# Substitutions in a nanobody against a Cu-Zn superoxide dismutase

The target was a Cu-Zn superoxide dismutase from Bacillaceae.

Target sequence: MKYNKFLFLSTLIFVIGGCQLNDKDHPPISQTMENSKFSSDEAQEVVAEVRDPADKKSAQAIMHDIDGNVIGTVAFYQKDKSVLVEGLLQSGLTPGFHGFHIHENGMCDPYDPEGPFASAGGHYNPEDTSHPDHAGDMLPLYALEDGSAYLLAALDRFDAKQLAHENRSVIVHANPDNFANIPERYHSENSKQGGPDEETLKAGDAGGRIACGVIKTNVN

Starting nanobody: QVQLQESGGGLVQAGGSLRLSCAASGRTNLIVYMGWFRQAPGKEREFVATINLFVGLTYYTDSVKGRFTISRDNAKNTVYLQMNSLKPDDTAVYYCAAIQHLPDDLSGPEEYDYWGQGTQVTVSS

The site comprised a strand surface bearing target Glu86, Leu88 and Tyr150, and a neighboring loop from Arg51 to Lys57. The binder's CDR2 lay against Tyr150, while CDR3 reached from the strands to the loop.

All structures and changes in binding were computed, and none was checked by experiment. Numbering is sequential along each chain and follows no antibody scheme. Substituted residues always belong to the binder, and their contact partners to the target.

## Leu102Gln

Leu102 in CDR3 rested against target Thr73, Glu86, Gly87 and Leu88. Changing it to glutamine was computed to be strongly unfavorable, leaving no reliable binding pose. A polar amide probably suited this sheltered position poorly.

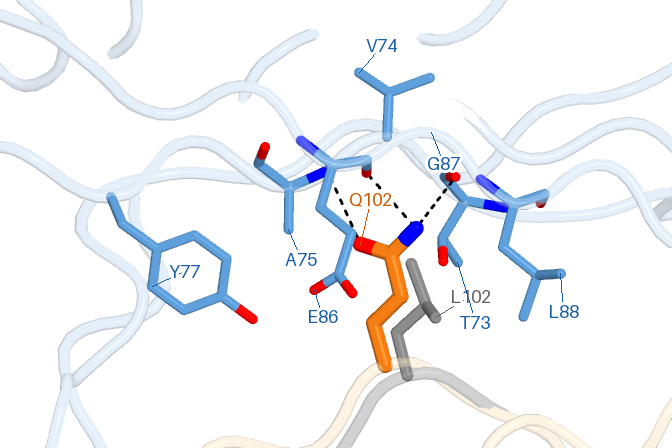
Leu102Gln near target Thr73, Glu86 and Leu88, with the old side chain gray, the new one orange and target residues blue. The close-ups each come from a single predicted structure, whose polar contacts are dashed; the text follows the consensus of the predictions, so the two can differ.

## Val55Tyr

Val55 in CDR2 only grazed target Tyr150 and Leu152. Tyrosine was computed to be about neutral and was not kept. It packed against Leu152, but the pose shifted, and new CDR1 hydrogen bonds may have been offset by lost ones, including binder Asn52's to Tyr150.

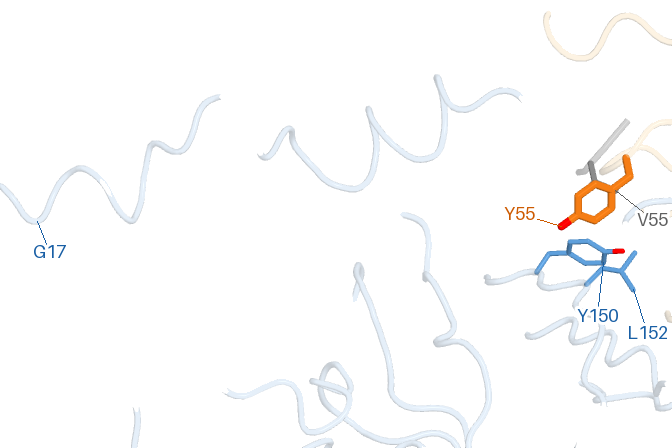
Val55Tyr beside target Tyr150 and Leu152.

## Leu57His, Tyr59Phe, His101Phe and Asp104Tyr

Leu57 contacted target Val50, Tyr59 met Arg51 and Pro53, His101 brushed Leu88, and Asp104 formed a salt bridge with Lys57. Replacing all four was expected to hurt greatly. No dependable complex emerged to show which loss mattered.

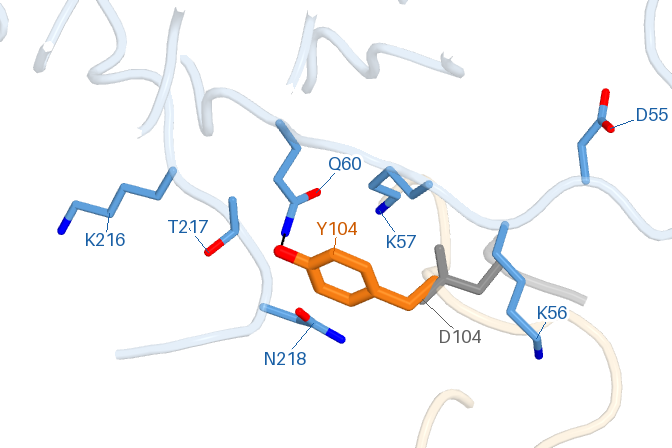
Asp104Tyr near target Lys56 and Lys57.

## Leu57Ile, His101Phe, Asp104Leu and Leu106Val

This design changed three of the same residues plus Leu106, which lay against target Arg51 and Pro53. The set was computed to be highly unfavorable, with no trustworthy pose. Valine may have been too short to cover the loop, though its effect was not isolated.

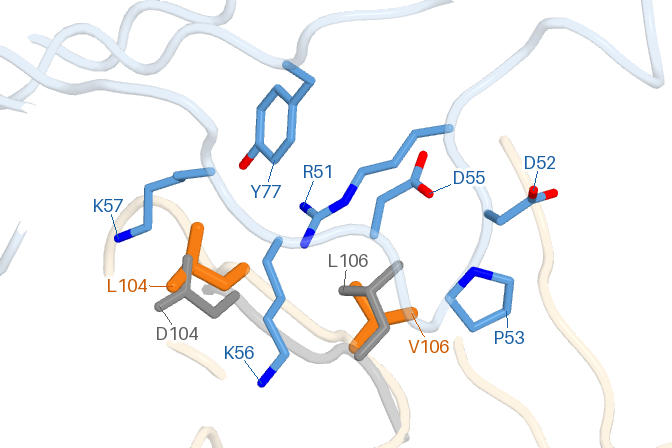
Asp104Leu and Leu106Val laid onto the earlier pose, near target Arg51, Pro53 and Lys57.

## Leu30Gly, Leu102Ile, Asp105Asn and Ser107Asn

Leu30 touched target Gln90 and Leu102 sat on the strands, while Asp105 and Ser107 skimmed the loop around Pro53. Together the substitutions were expected to help, and this became the working design.

In a shifted pose, Ile102 kept leucine's contacts and added packing against Lys57, and binder Val32 reached Tyr150. Unlike glutamine, isoleucine preserved the hydrocarbon this position seemed to need, but no single substitution could be credited.

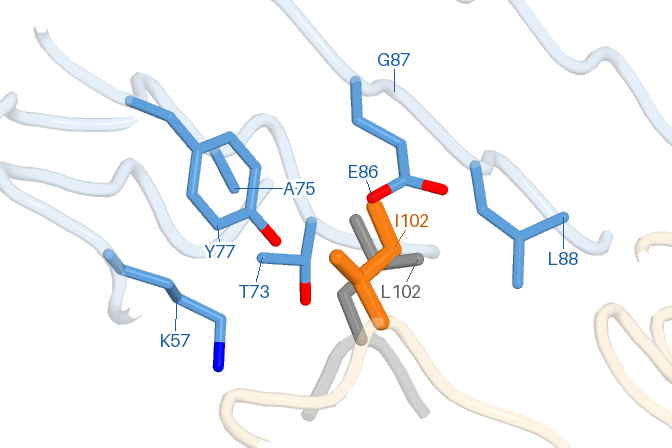
Leu102Ile among target Lys57, Thr73, Glu86 and Leu88.

## Leu53Gln, Leu57Ile and Asp104Leu

Leu53 had no steady partner, Leu57 now only brushed target Val50 and Leu152, and Asp104 retained its salt bridge to Lys57. The combination was computed to be favorable and was carried forward.

Leu104 gave up the charge pair but packed against Lys56, Lys57 and Val219, with a backbone hydrogen bond to Lys57. Lysine's long hydrocarbon stem can make a good partner for leucine. As the pose shifted, binder Tyr33 engaged Arg51 and Glu86, and framework Phe47 met Pro53. Leu57Ile and Asp104Leu had also appeared in an unfavorable set, so their companions or background evidently mattered.

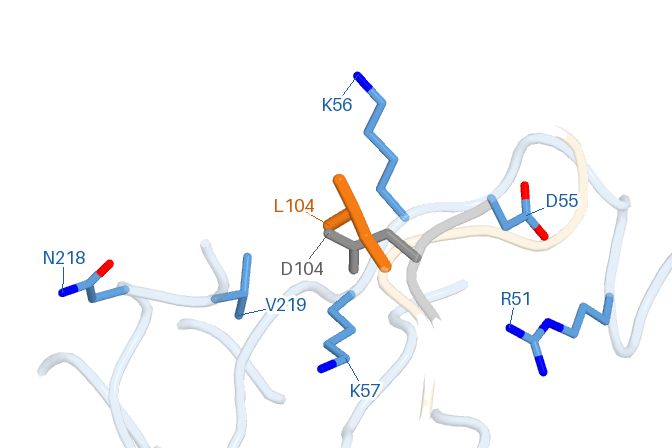
Asp104Leu beside target Lys56, Lys57 and Val219.

## Gly30Asp, Asn52Ala, Phe54Ile and Pro103Phe

Gly30 lacked a steady contact, Asn52 hydrogen-bonded to target Tyr150, Phe54 covered Leu88 and Tyr150, and Pro103's backbone bonded to Tyr77. These substitutions were expected to hurt severely, and the binder could not be placed reliably. Losing a hydrogen bond, an aromatic contact or proline's rigidity could each have contributed.

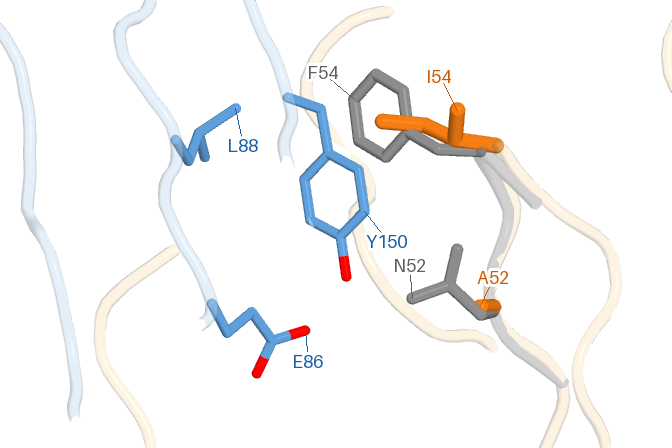
Phe54Ile and Asn52Ala laid onto the earlier pose, near target Leu88 and Tyr150.

## Asn52Trp, Val55Met and Asn107Met

Asn52 bonded to target Tyr150, Val55 grazed Tyr150 and Leu152, and Asn107 lay along Pro53 and Ala54. Computation rated the trio strongly unfavorable and gave no convincing pose. Tryptophan may have crowded a space suited to a small amide.

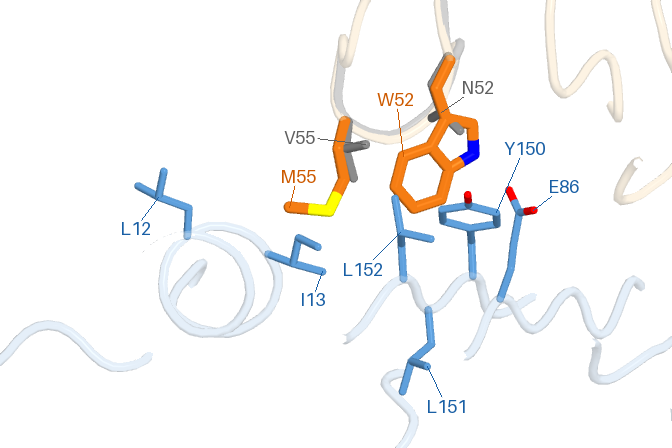
Val55Met and Asn52Trp laid onto the earlier pose, near target Glu86, Tyr150 and Leu152.

## Tyr59Asn

Tyr59 leaned against target Arg51. This substitution alone was expected to hurt greatly, leaving the pose uncertain. An aromatic ring offers arginine a broad face, which asparagine probably could not replace.

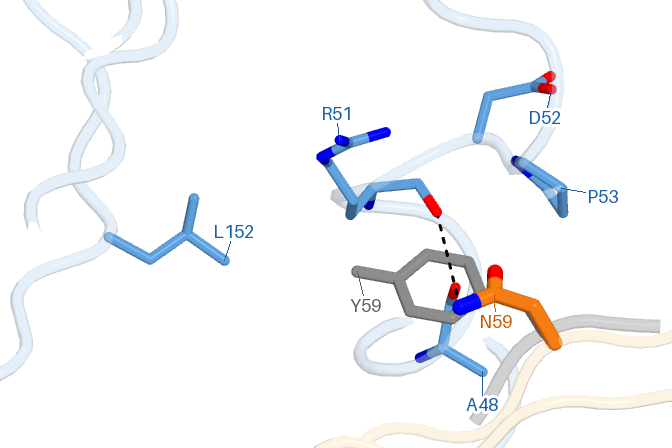
Tyr59Asn near target Arg51 and Pro53.

## Val55Phe

Val55 still made only glancing contact with target Tyr150 and Leu152. Phenylalanine was computed to be favorable and joined the working design.

Its ring packed against both residues and reached helical Ser10 and Thr11, apparently filling space that valine left open. Tyrosine had been neutral in an earlier background, so the difference could reflect either its hydroxyl or its surroundings.

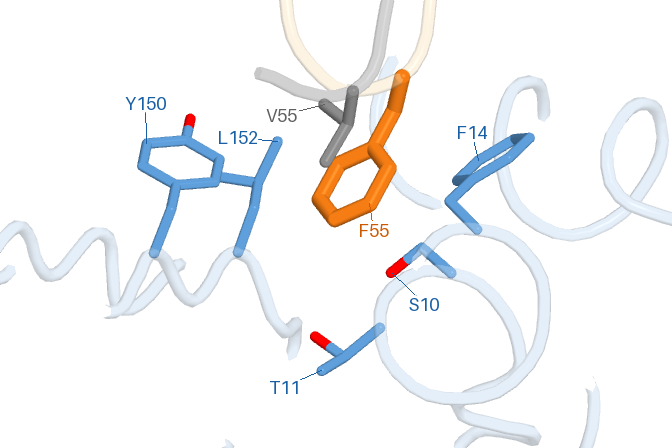
Val55Phe among target Ser10, Thr11, Tyr150 and Leu152.

## Leu104Ile

Leu104 contacted target Lys56, Lys57 and Val219. Its isomer was expected to hurt, so leucine stayed. Isoleucine kept the Lys56 contact and the backbone hydrogen bond but lost packing against Lys57 and Val219. Branching nearer the backbone probably fitted this surface less well.

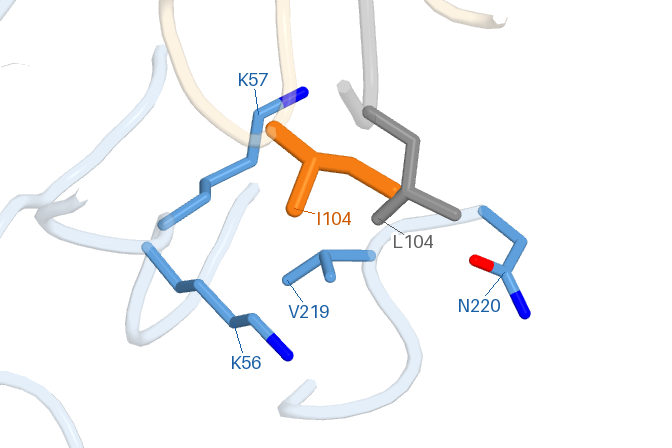
Leu104Ile near target Lys56, Lys57 and Val219.

## Ile57His, Thr58Gln and Leu106Met

Ile57 now rested on target Gln44 and Val47, Thr58 brushed Gln44, and Leu106 covered Arg51 and Pro53. The design was computed to be very unfavorable and lacked a reliable pose. Either aliphatic contact may have been disrupted.

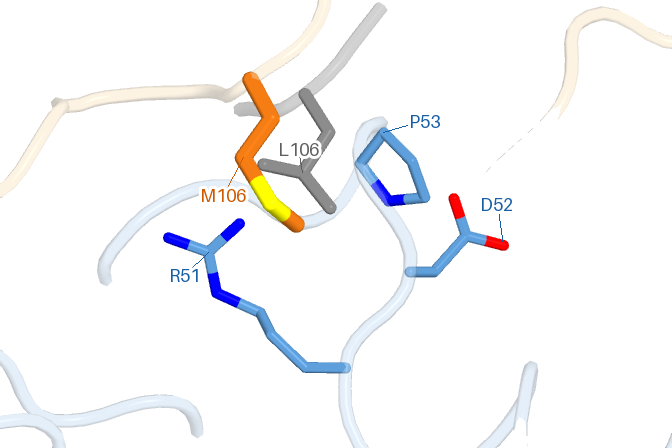
Leu106Met beside target Arg51, Asp52 and Pro53.

## Ile99Lys, Pro103Ser, Asn105Asp and Leu106Pro

Ile99 had no lasting contact, and Asn105 touched target Ala54 and Lys56. The backbones of Pro103 and Leu106 bonded to Tyr77 and Pro53, respectively. Changing all four was expected to hurt badly, and no credible complex formed. Removing one proline and adding another may have reshaped CDR3.

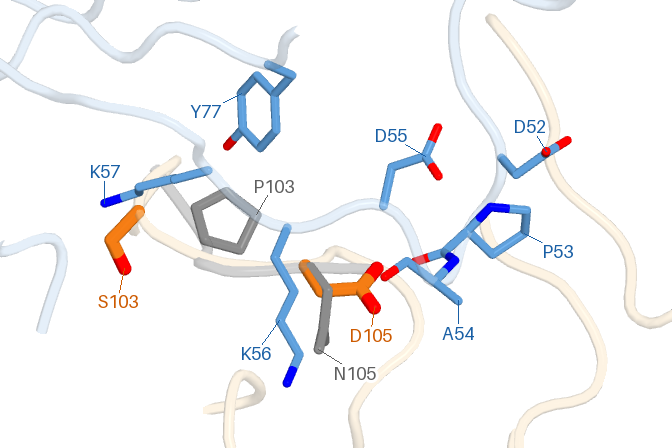
Pro103Ser and Asn105Asp laid onto the earlier pose, near target Ala54, Lys56 and Tyr77.

## Val32Arg, Ile57Val and Asn107Leu

Val32 met target Tyr150, Ile57 met Gln44 and Val47, and Asn107 met Pro53 and Ala54. The computed effect was strongly unfavorable, with the pose unresolved. A long, charged arginine at a small nonpolar contact was one possible cause.

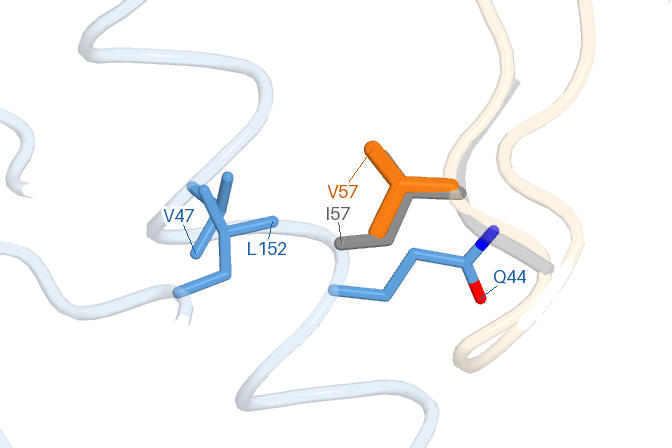
Ile57Val laid onto the earlier pose, near target Gln44, Val47 and Leu152.

## Tyr59Leu, Leu104Phe, Leu106Asn and Asn107Ser

All four original residues packed along the target loop between Arg51 and Lys57. Their replacement was expected to hurt greatly and yielded no dependable pose. Losing Tyr59's ring may have contributed, as Tyr59Asn had suggested.

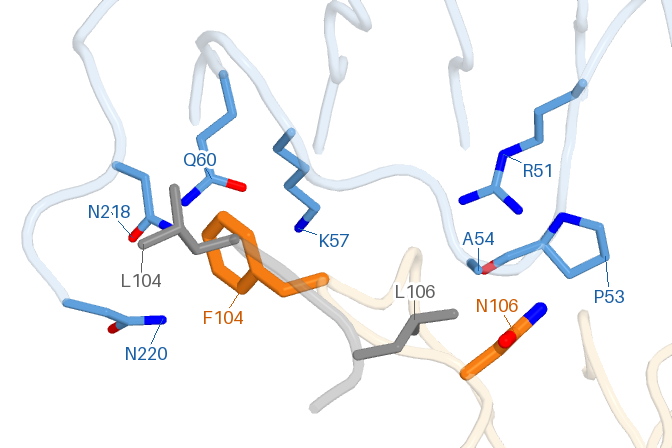
Leu104Phe and Leu106Asn near target Arg51, Pro53 and Lys57.

## Phe55Ile, Leu106Pro and Asn107Ser

Phe55 bridged the target's helix and strands, while Leu106 and Asn107 made backbone hydrogen bonds to Pro53. This set was computed to be highly unfavorable.

Ile55 no longer reached Ser10 or Thr11, and Ser107 had no steady partner. Pro106, which lacks a backbone amide hydrogen, lost the Pro53 bond and Arg51 packing. Binder Tyr33 also lost its hydrogen bonds, so the damage was probably spread across the interface.

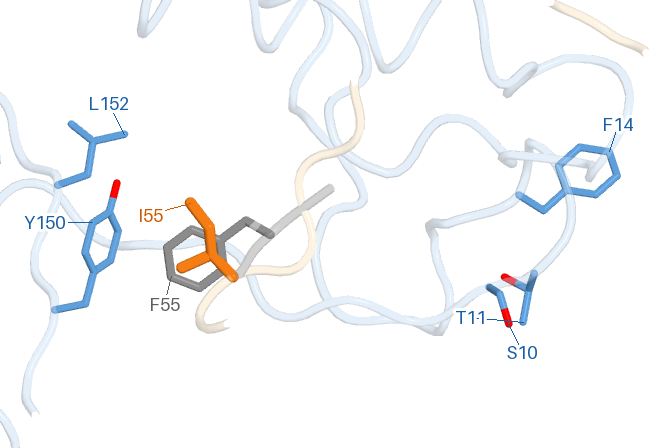
Phe55Ile near target Ser10, Thr11, Tyr150 and Leu152.

## Tyr33Trp

Tyr33 in CDR1 hydrogen-bonded to target Arg51 and Glu86. Tryptophan was expected to hurt severely, leaving no reliable pose. It is bulkier and lacks tyrosine's hydroxyl, which can both donate and accept hydrogen bonds, so it probably could not serve both partners.

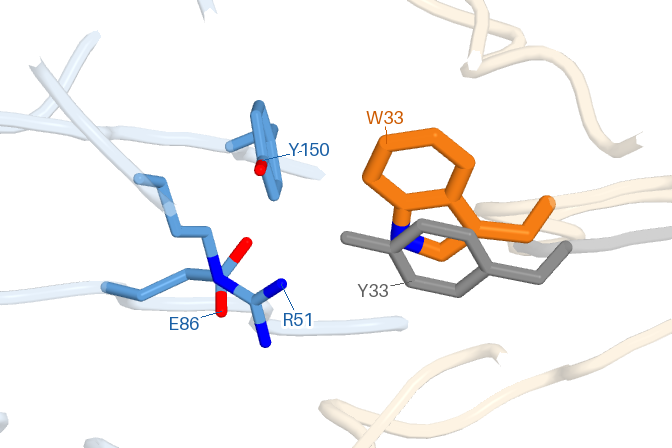
Tyr33Trp near target Arg51, Glu86 and Tyr150.

## The final design

The best design was the one completed by Val55Phe, which also carried Leu30Gly, Leu53Gln, Leu57Ile, Leu102Ile, Asp104Leu, Asp105Asn and Ser107Asn. It was computed to be far more favorable than the start, with a confidently predicted interface.

Final sequence: QVQLQESGGGLVQAGGSLRLSCAASGRTNGIVYMGWFRQAPGKEREFVATINQFFGITYYTDSVKGRFTISRDNAKNTVYLQMNSLKPDDTAVYYCAAIQHIPLNLNGPEEYDYWGQGTQVTVSS

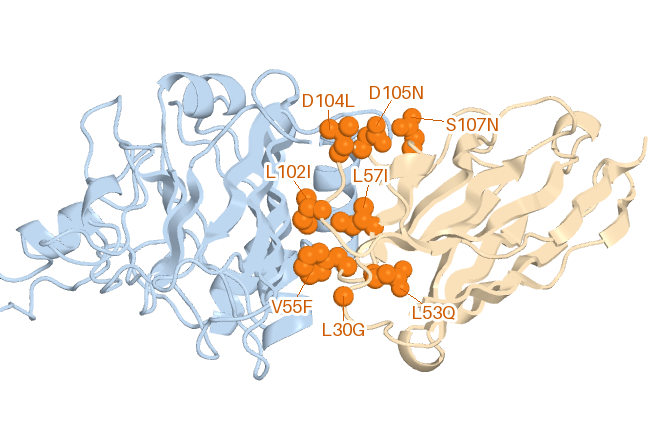
The final complex, with the target pale blue, the binder pale orange and side chains that differ from the start as orange spheres.

## What the target wants from a binder

The predictions favored aliphatic side chains in the binder's CDR3: Ile102 on the strands, Leu104 against target Lys56, Lys57 and Val219, and Leu106 over Arg51 and Pro53. Backbone hydrogen bonds tied this loop to target Pro53, Lys57 and Tyr77.

Elsewhere on the binder, they favored Tyr33 between target Arg51 and Glu86, Tyr59 against Arg51, and Phe55 spanning helix and strands. Binder Asn52 and Phe54 at target Tyr150, and Ile57 at Val47, added support, though these were changed only in combinations.

The predictions argued against glutamine at binder position 102, isoleucine at 104, asparagine at 59 and tryptophan at 33. Every set that replaced Asn52, Pro103 or Leu106 was also strongly unfavorable, making those residues prudent to keep even though their individual roles were never isolated.